The target is a GCN5-related N-acetyltransferase from Pseudonocardiaceae.

Target sequence: MIVRLIPLDEAGTEALLAVAVAQAEPAEVMPVDGPTGWTEATKAAFRDFHAAHRDGALGTVMYAIDVRGETAGMIRLARVGPGVAETGMWLGRAMRSKGVGVDALRALLEIAVETGFHTVRAETTPDNTAAIRALARCGAVLTTTPTSVTAELHPTS

Starting minibinder: DEVEREVRRIIEDYLDDRMRRRIRELRREDPYELRRRLRRAIREAIRRNDDFRIFFIDVYLIEDHLVVILAVQRRGGEPKFYIIDIPLDESAR

Predicted structure:
């Protein structure tokens, strides 16, 4: 199964929002503070959040994760220092536990090498065993605290 | 815009000279953790104002600038999106 990473534009953002509303919570898809549901205000915030990163703005490129023409979720590559990026991903519930996350992360790491990053970092929670396993399968060095698991990936071309 | 000015003031108050030096030091040590700590601290500084409801906030260090993006609603108003760009040091880079 082939996963494609498509740079997010306005049309892609609308498709992604539809997936988020149906298959995720706001806190899973953007750095929200407080709200728990999809209202017109949180949908507008979703659009503004993603638009702020369009065309590599803020040192970040966001990609729709495409699986056979279907939007599965989002993955991003964000510059946080010289040669160092961070990544974050979410998948709609229908696309979870199918290897899509591993495939998307591998595709992102290829992009990271092409764009000059030697280190990619990620963070998740200790109870997110699916994310931890996906990171490990991509070769991450993991550091665990009581509240977080941080990953460091050193992609090769 | 009064919301933008007040948010900028709150952020600039947090970014005093000591904090700006601290940011330069920590950025070299662990820029990923620094960004997370800045986001948390700035979010809490804004949340102290009961008039604001934050929908999202994120923080970026781009060259010598701290950039905060947020969607926020003032009590009685409409939710609005802001990008607050604050230079950290004119001499760096």
């Amino acid at each position: 199964m082939i996963v494609r990473l498509i740079p997010l534009d306005e049309a892609g953002t609308e498709a992604l929002l539809a997936v988020a509303v149906a298959q995720a919570e706001p806190a899973e898809v953007m750095p929200v503070d407080g709200p728990t549901g999809w209202t017109e205000a949180t949908k507008a915030a979703f659009r503004d959040f993603h638009a702020a990163h369009r065309d590599g703005a803020l040192g970040t490129v966001m990609y729709a994760i495409d699986v056979r023409g279907e939007t599965a979720g989002m993955i991003r590559l964000a510059r946080v220092g010289p040669g160092v990026a961070e990544t974050g991903m979410w998948l709609g519930r229908a696309m979870r536990s199918k290897g899509v996350g591993v495939d998307a992360l591998r595709a992102l790491l290829e992009i990271a090498v092409e764009t000059g990053f030697h280190t990619v970092r990620a963070e998740t929670t200790p109870d997110n065993t699916a994310a931890i396993r996906a990171l490990a399968r991509c070769g991450a060095v993991l550091t665990t605290t009581p509240t977080s698991v941080t990953a460091e990936l050193h992609p090769t071309s | 815009d009064e919301v933008e000015r007040e948010v900028r003031r709150i952020i600039e108050d947090y970014l005093d000279d000591r904090m700006r030096r601290r940011i330069r030091e920590l950025r070299r040590e662990d820029p990923y953790e620094l960004r997370r700590r800045l986001r948390r601290a700035i979010r809490e500084a804004i949340r102290r104002n009961d008039d604001f409801r934050i929908f999202f906030i994120d923080v970026y260090l781009i060259e010598d600038h701290l950039v905060v993006i947020l969607a926020v609603q003032r009590r009685g108003g409409e939710p609005k999106f802001y990008i607050i760009d604050i230079p950290l040091d004119e001499s760096a880079r």

All structures and binding changes here come from a computer model judging predicted interfaces, and none has been measured.

## Step 1: F55->G

The binder's F55->G substitution is predicted to bind worse than the starting design, our initial reference. F55 sits in the binder's first strand, where it makes a backbone hydrogen bond with target loop residue D33 and lays its ring against A41 and T42 of a target helix. Glycine keeps neither interaction and only grazes target P31, V32 and D33. It could make the same backbone bond in principle, so its flexibility probably loosens the strand pairing.

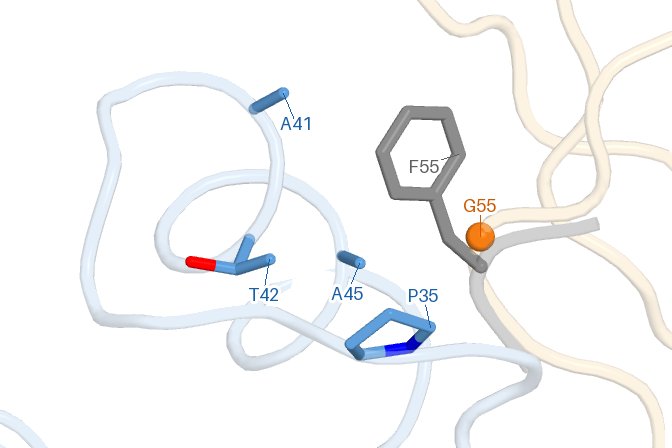
Binder F55->G near target P35, A41, T42 and A45, with the old side chain in gray, the new one in orange and target residues in blue. Each close-up shows one of several predicted models, with close polar atoms joined by dashes; the text counts only contacts that most of the models share.

## Step 2: D58->V

With D58->V, predicted binding is about the same, so the reference stands. Binder D58, further along the first strand, rests against target P31, while valine only brushes P31 and F49. Nearby, binder I69 loses contact with target F49, and binder F55 with target T42. Removing a charge beside hydrophobic residues might seem attractive, but valine finds little to pack against.

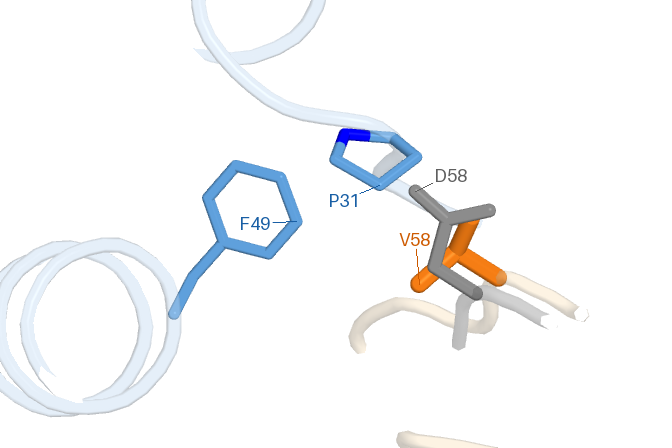
Binder D58->V with target P31 and F49.

## Step 3: F55->W

F55->W performs on a par with the reference in silico and is not kept. Tryptophan preserves the backbone bond to target D33 and the packing on A41 and T42, and it also reaches target P35. Small contact changes elsewhere go in both directions. There seems to be room for a larger ring here, but no net reward for it.

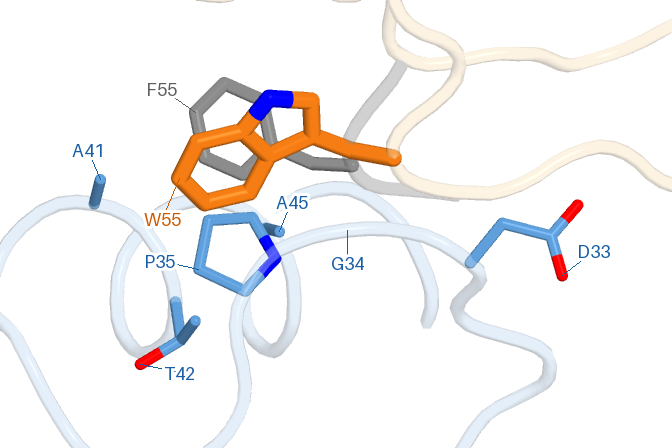
Binder F55->W with target D33, G34, P35, A41, T42 and A45.

## Step 4: I69->W

The modelled interface deteriorates sharply with I69->W, and the substitution is dropped. I69, in the binder's second strand, packs against target F49 and L58. With tryptophan, the model cannot place the binder reliably, so there are no new contacts to interpret. A plausible explanation is that the indole is too bulky for the space between the binder's sheet and the target.

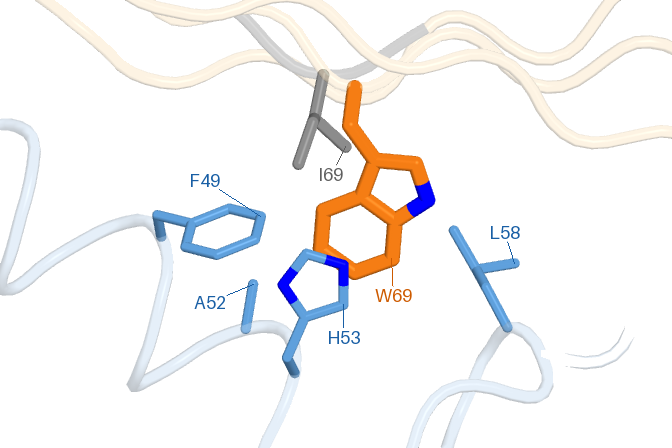
Binder I69->W with target F49, A52, H53 and L58.

## Step 5: F56->G

F56->G is predicted to bind far worse, leaving the reference unchanged. From the first strand, binder F56 reaches target P31, A45 and F49, bridging a loop and a helix. Glycine hardly touches the loop, and the whole pose shifts. Binder F81 moves onto the target residues that F56 had covered, while binder R43 and I54 lose target D33. This suggests that the side chain at 56 anchors the binder by filling that hydrophobic patch.

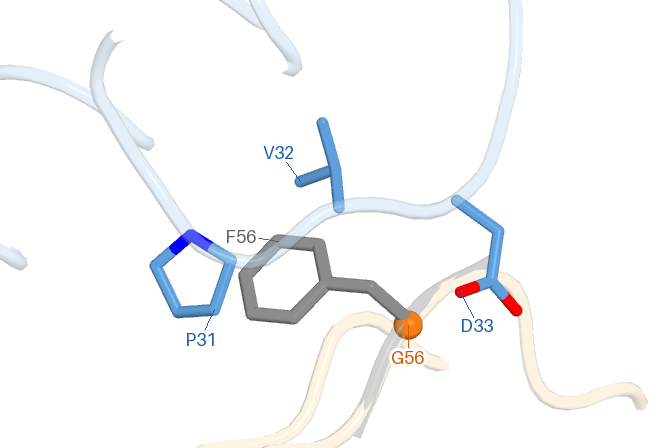
Binder F56->G with target P31, V32 and D33, the old binder being overlaid on the new pose.

## Step 6: Y60->E

Y60->E is expected to hurt binding and is not carried forward. Binder Y60, also in the first strand, hydrogen bonds to target H53 and packs against H53 and L58. Glutamate makes only glancing contact with H53, and binder I69 also comes away from target F49. Tyrosine offers a broad nonpolar face with a polar tip, which probably suits a histidine and a leucine better than a shorter, charged side chain does.

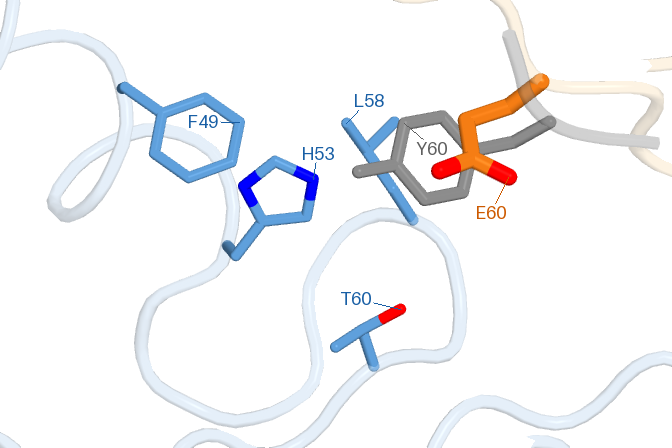
Binder Y60->E with target F49, H53, L58 and T60.

## Step 7: R47->E

The R47->E variant underperforms the reference in silico and is set aside. R47, on the binder's third helix, packs against target D33 and forms a salt bridge with it. Glutamate has no stable target contact. Binder I54 also loses D33, and the backbone bond between binder I57 and target P31 disappears, although binder F55 and F56 pick up some packing. Reversing the charge probably repels D33 and disturbs the way its loop pairs with the binder's strand.

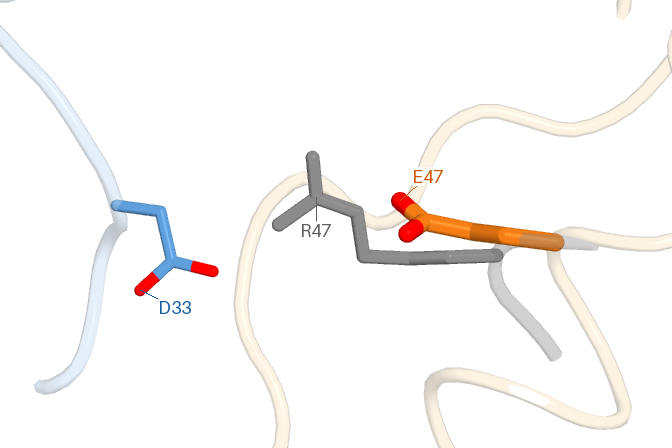
Binder R47->E with target D33.

## Step 8: Y32->F

The modelled interface improves with Y32->F, which becomes the new reference. Binder Y32, early in the third helix, packs on target strand residues E86, R121 and E123 and hydrogen bonds to E123, including its backbone. Phenylalanine gives up E123, keeps E86 and R121, and gains target V80. Elsewhere, binder R36 stops packing on target E123, and binder F55 on target T42.

Without its hydroxyl, the ring may be free to settle against the nonpolar V80. Hydrogen bonds at an interface replace bonds to water, so losing them need not be costly.

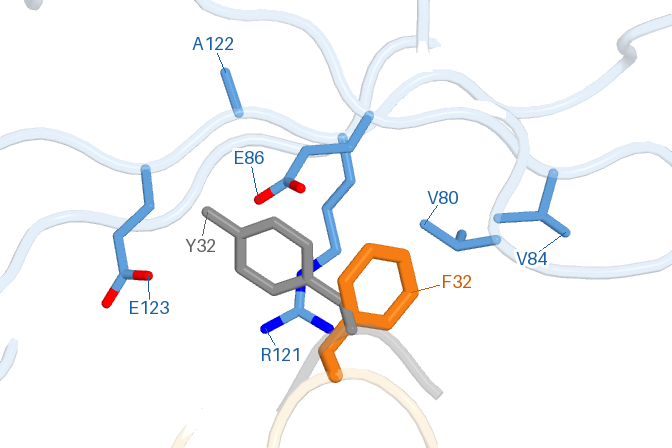
Binder Y32->F with target V80, V84, E86, R121, A122 and E123.

## Step 9: F56->M

F56->M is predicted to bind better and joins F32 in the reference. Methionine keeps the phenylalanine's contacts with target P31, A45 and F49 and adds target M30. Binder F81 gains target F49, while binder I69 loses target L58. Taken with the glycine result, this suggests that position 56 needs hydrophobic bulk, and that a flexible chain fits between the loop and helix better than a rigid ring.

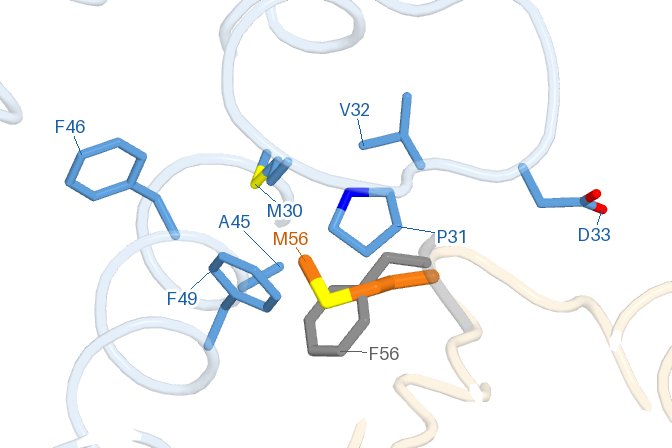
Binder F56->M with target M30, P31, V32, D33, A45, F46 and F49.

## Step 10: F55->I

F55->I outperforms the reference in silico and is carried forward too. By now, the only steady target contact of binder F55 is its backbone bond to D33, and isoleucine keeps just that. The neighboring binder M56 trades target M30 and A45 for V32.

These contacts do not readily explain the gain. Isoleucine is beta-branched and favors strand conformations, so it may steady the backbone pairing. That would fit glycine faring worse and tryptophan matching phenylalanine.

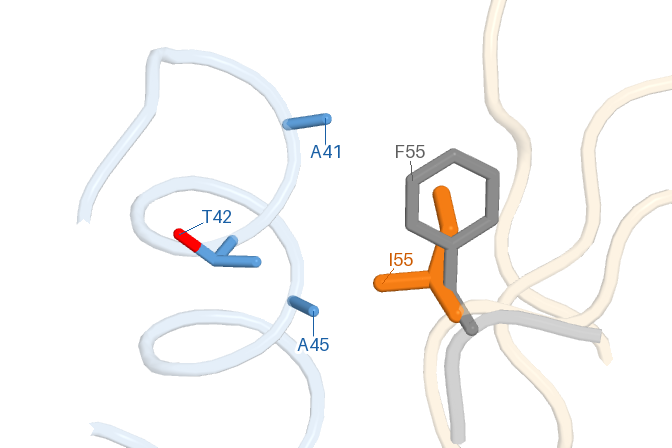
Binder F55->I with target A41, T42 and A45.

## Step 11: D58->K

D58->K leaves the modelled interface about as good as before, and the reference keeps D58. Lysine retains the contact with target P31 and reaches F49, but it also brings its positive charge near target R76. Binder M56 swaps target V32 for M30 and A45, and binder I69 regains target L58. Added packing and charge repulsion may cancel, or the position may simply matter little, as valine suggested.

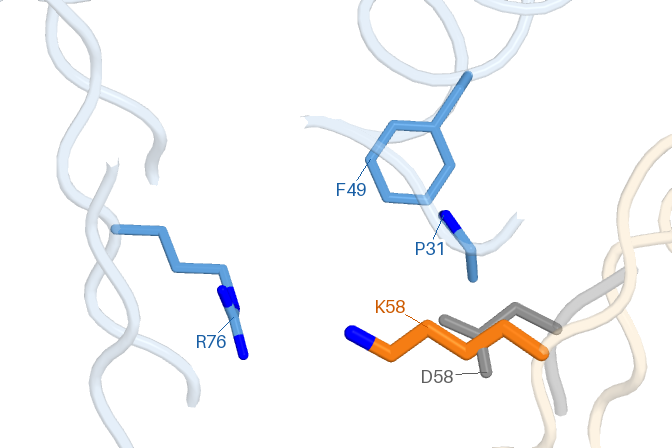
Binder D58->K with target P31, F49 and R76.

## Step 12: E63->I

No appreciable change in binding is expected from E63->I, so it is not adopted. Position 63 lies in a binder loop, and neither glutamate nor isoleucine holds a lasting contact with the target. A hydrophobic side chain presumably has little to offer when it has no partner to pack against.

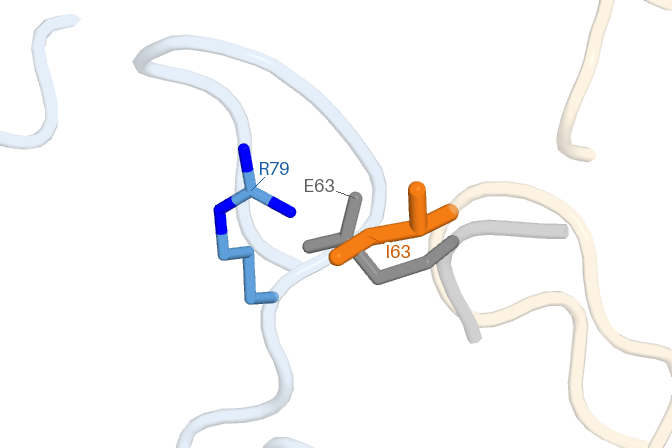
Binder E63->I with target R79.

## Step 13: F32->K

F32->K roughly ties with the reference in silico, and phenylalanine stays. The ring's packing on target V80, E86 and R121 gives way to salt bridges with target E86 and E123, while binder F81 loses target F49. This part of the target's sheet offers both nonpolar surface and acidic groups, and it seems that engaging either can serve about equally well.

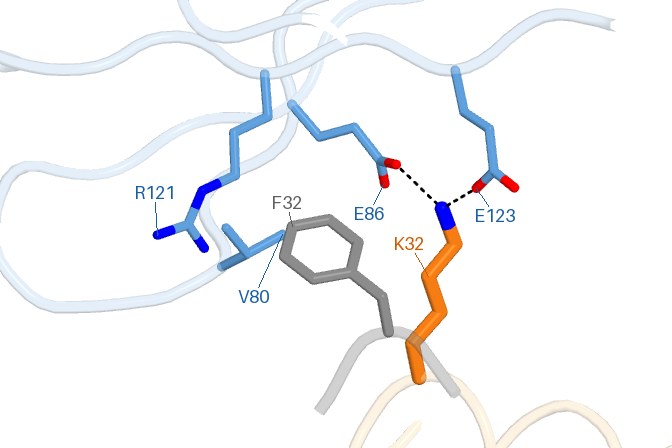
Binder F32->K with target V80, E86, R121 and E123.

## Step 14: F81->D

The modelled interface deteriorates with F81->D, which is discarded. F81, in the binder's third strand, covers target helix residues D48, F49 and A52. Aspartate touches only D48, setting one negative charge beside another. Lost hydrophobic packing and repulsion probably both contribute, and a new contact between binder M56 and target A45 does not compensate.

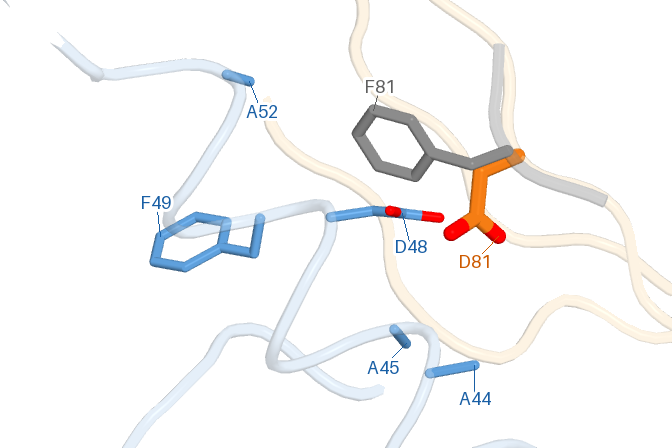
Binder F81->D with target A44, A45, D48, F49 and A52.

## Step 15: R43->V

R43->V is predicted to bind about as well as the reference, which remains as it is. Binder R43, on the third helix, packs on target D33 and forms a salt bridge with it, whereas valine scarcely reaches it. This salt bridge appears dispensable. R47->E hurt near the same aspartate, but it introduced a like charge, which may be more disruptive than simply removing an attraction.

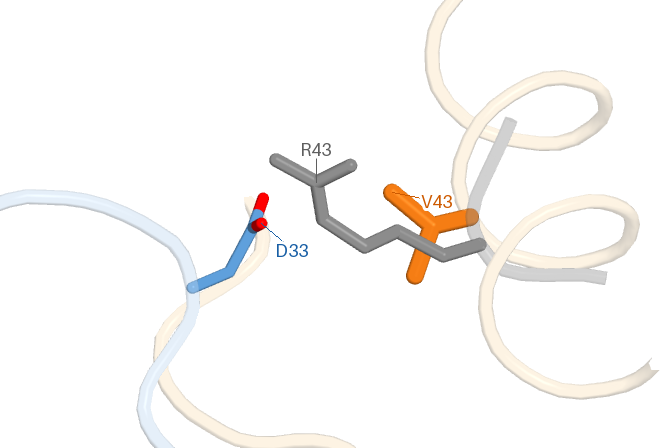
Binder R43->V with target D33.

## Step 16: D58->E

D58->E is expected neither to help nor to hurt, and it is not retained. Glutamate rests on target P31 just as aspartate does, while binder F32 loses its contact with target V80. With valine, lysine and glutamate all matching aspartate, position 58 looks largely indifferent to charge.

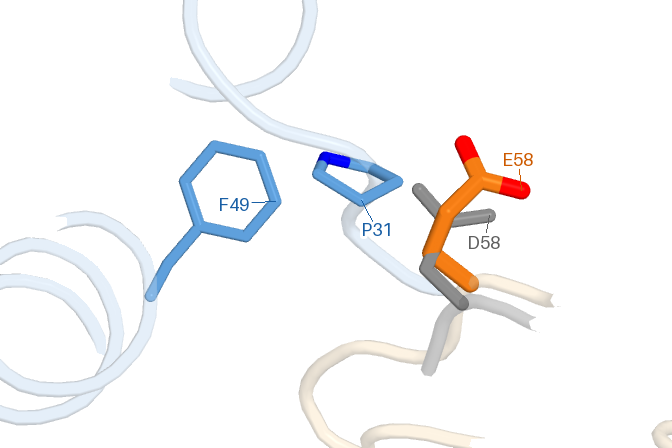
Binder D58->E with target P31 and F49.

## Step 17: I69->L

Predicted binding holds steady with I69->L, so the reference keeps isoleucine. Binder I69 now packs only on target F49, while leucine also touches A52 and L58. The wider contact brings no clear benefit. Given the tryptophan result, the site seems to accept a medium aliphatic side chain of either shape, but not a very large ring.

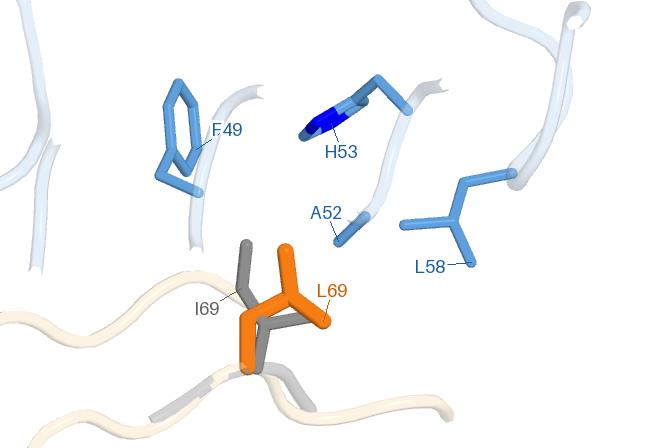
Binder I69->L with target F49, A52, H53 and L58.

## The final design

The best design combines Y32->F, F55->I and F56->M. It is predicted to bind far better than the start, and its interface is modelled with confidence.

Final sequence: DEVEREVRRIIEDYLDDRMRRRIRELRREDPFELRRRLRRAIREAIRRNDDFRIIMIDVYLIEDHLVVILAVQRRGGEPKFYIIDIPLDESAR

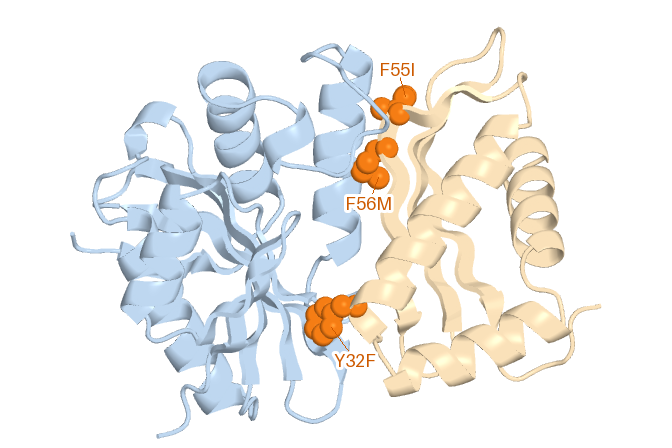
The whole final complex, with the target in pale blue, the binder in pale orange and the side chains that differ from the start as orange spheres.

## What this target wants

The predictions favor a binder strand that pairs with the target's loop, with backbone bonds from binder 55 to target D33 and from binder 57 to target P31. Isoleucine does best among the residues tried at 55. At 56, flexible, hydrophobic methionine is preferred against target P31, V32 and F49. Avoid glycine at either position.

Around target F49, A52, H53 and L58, the model favors nonpolar coverage from the binder's sheet: tyrosine at 60, isoleucine or leucine at 69, and phenylalanine at 81. Avoid tryptophan at 69 and acidic replacements at 60 or 81.

On the binder's helix, position 32 does well in silico with phenylalanine against target V80, E86 and R121, or with lysine pairing with target E86 and E123. Arginine is favored over glutamate at 47, near target D33, although R47 makes no steady contact in the final model. Binder positions 43, 58 and 63 tolerate the substitutions tried, with no predicted gain from any of them.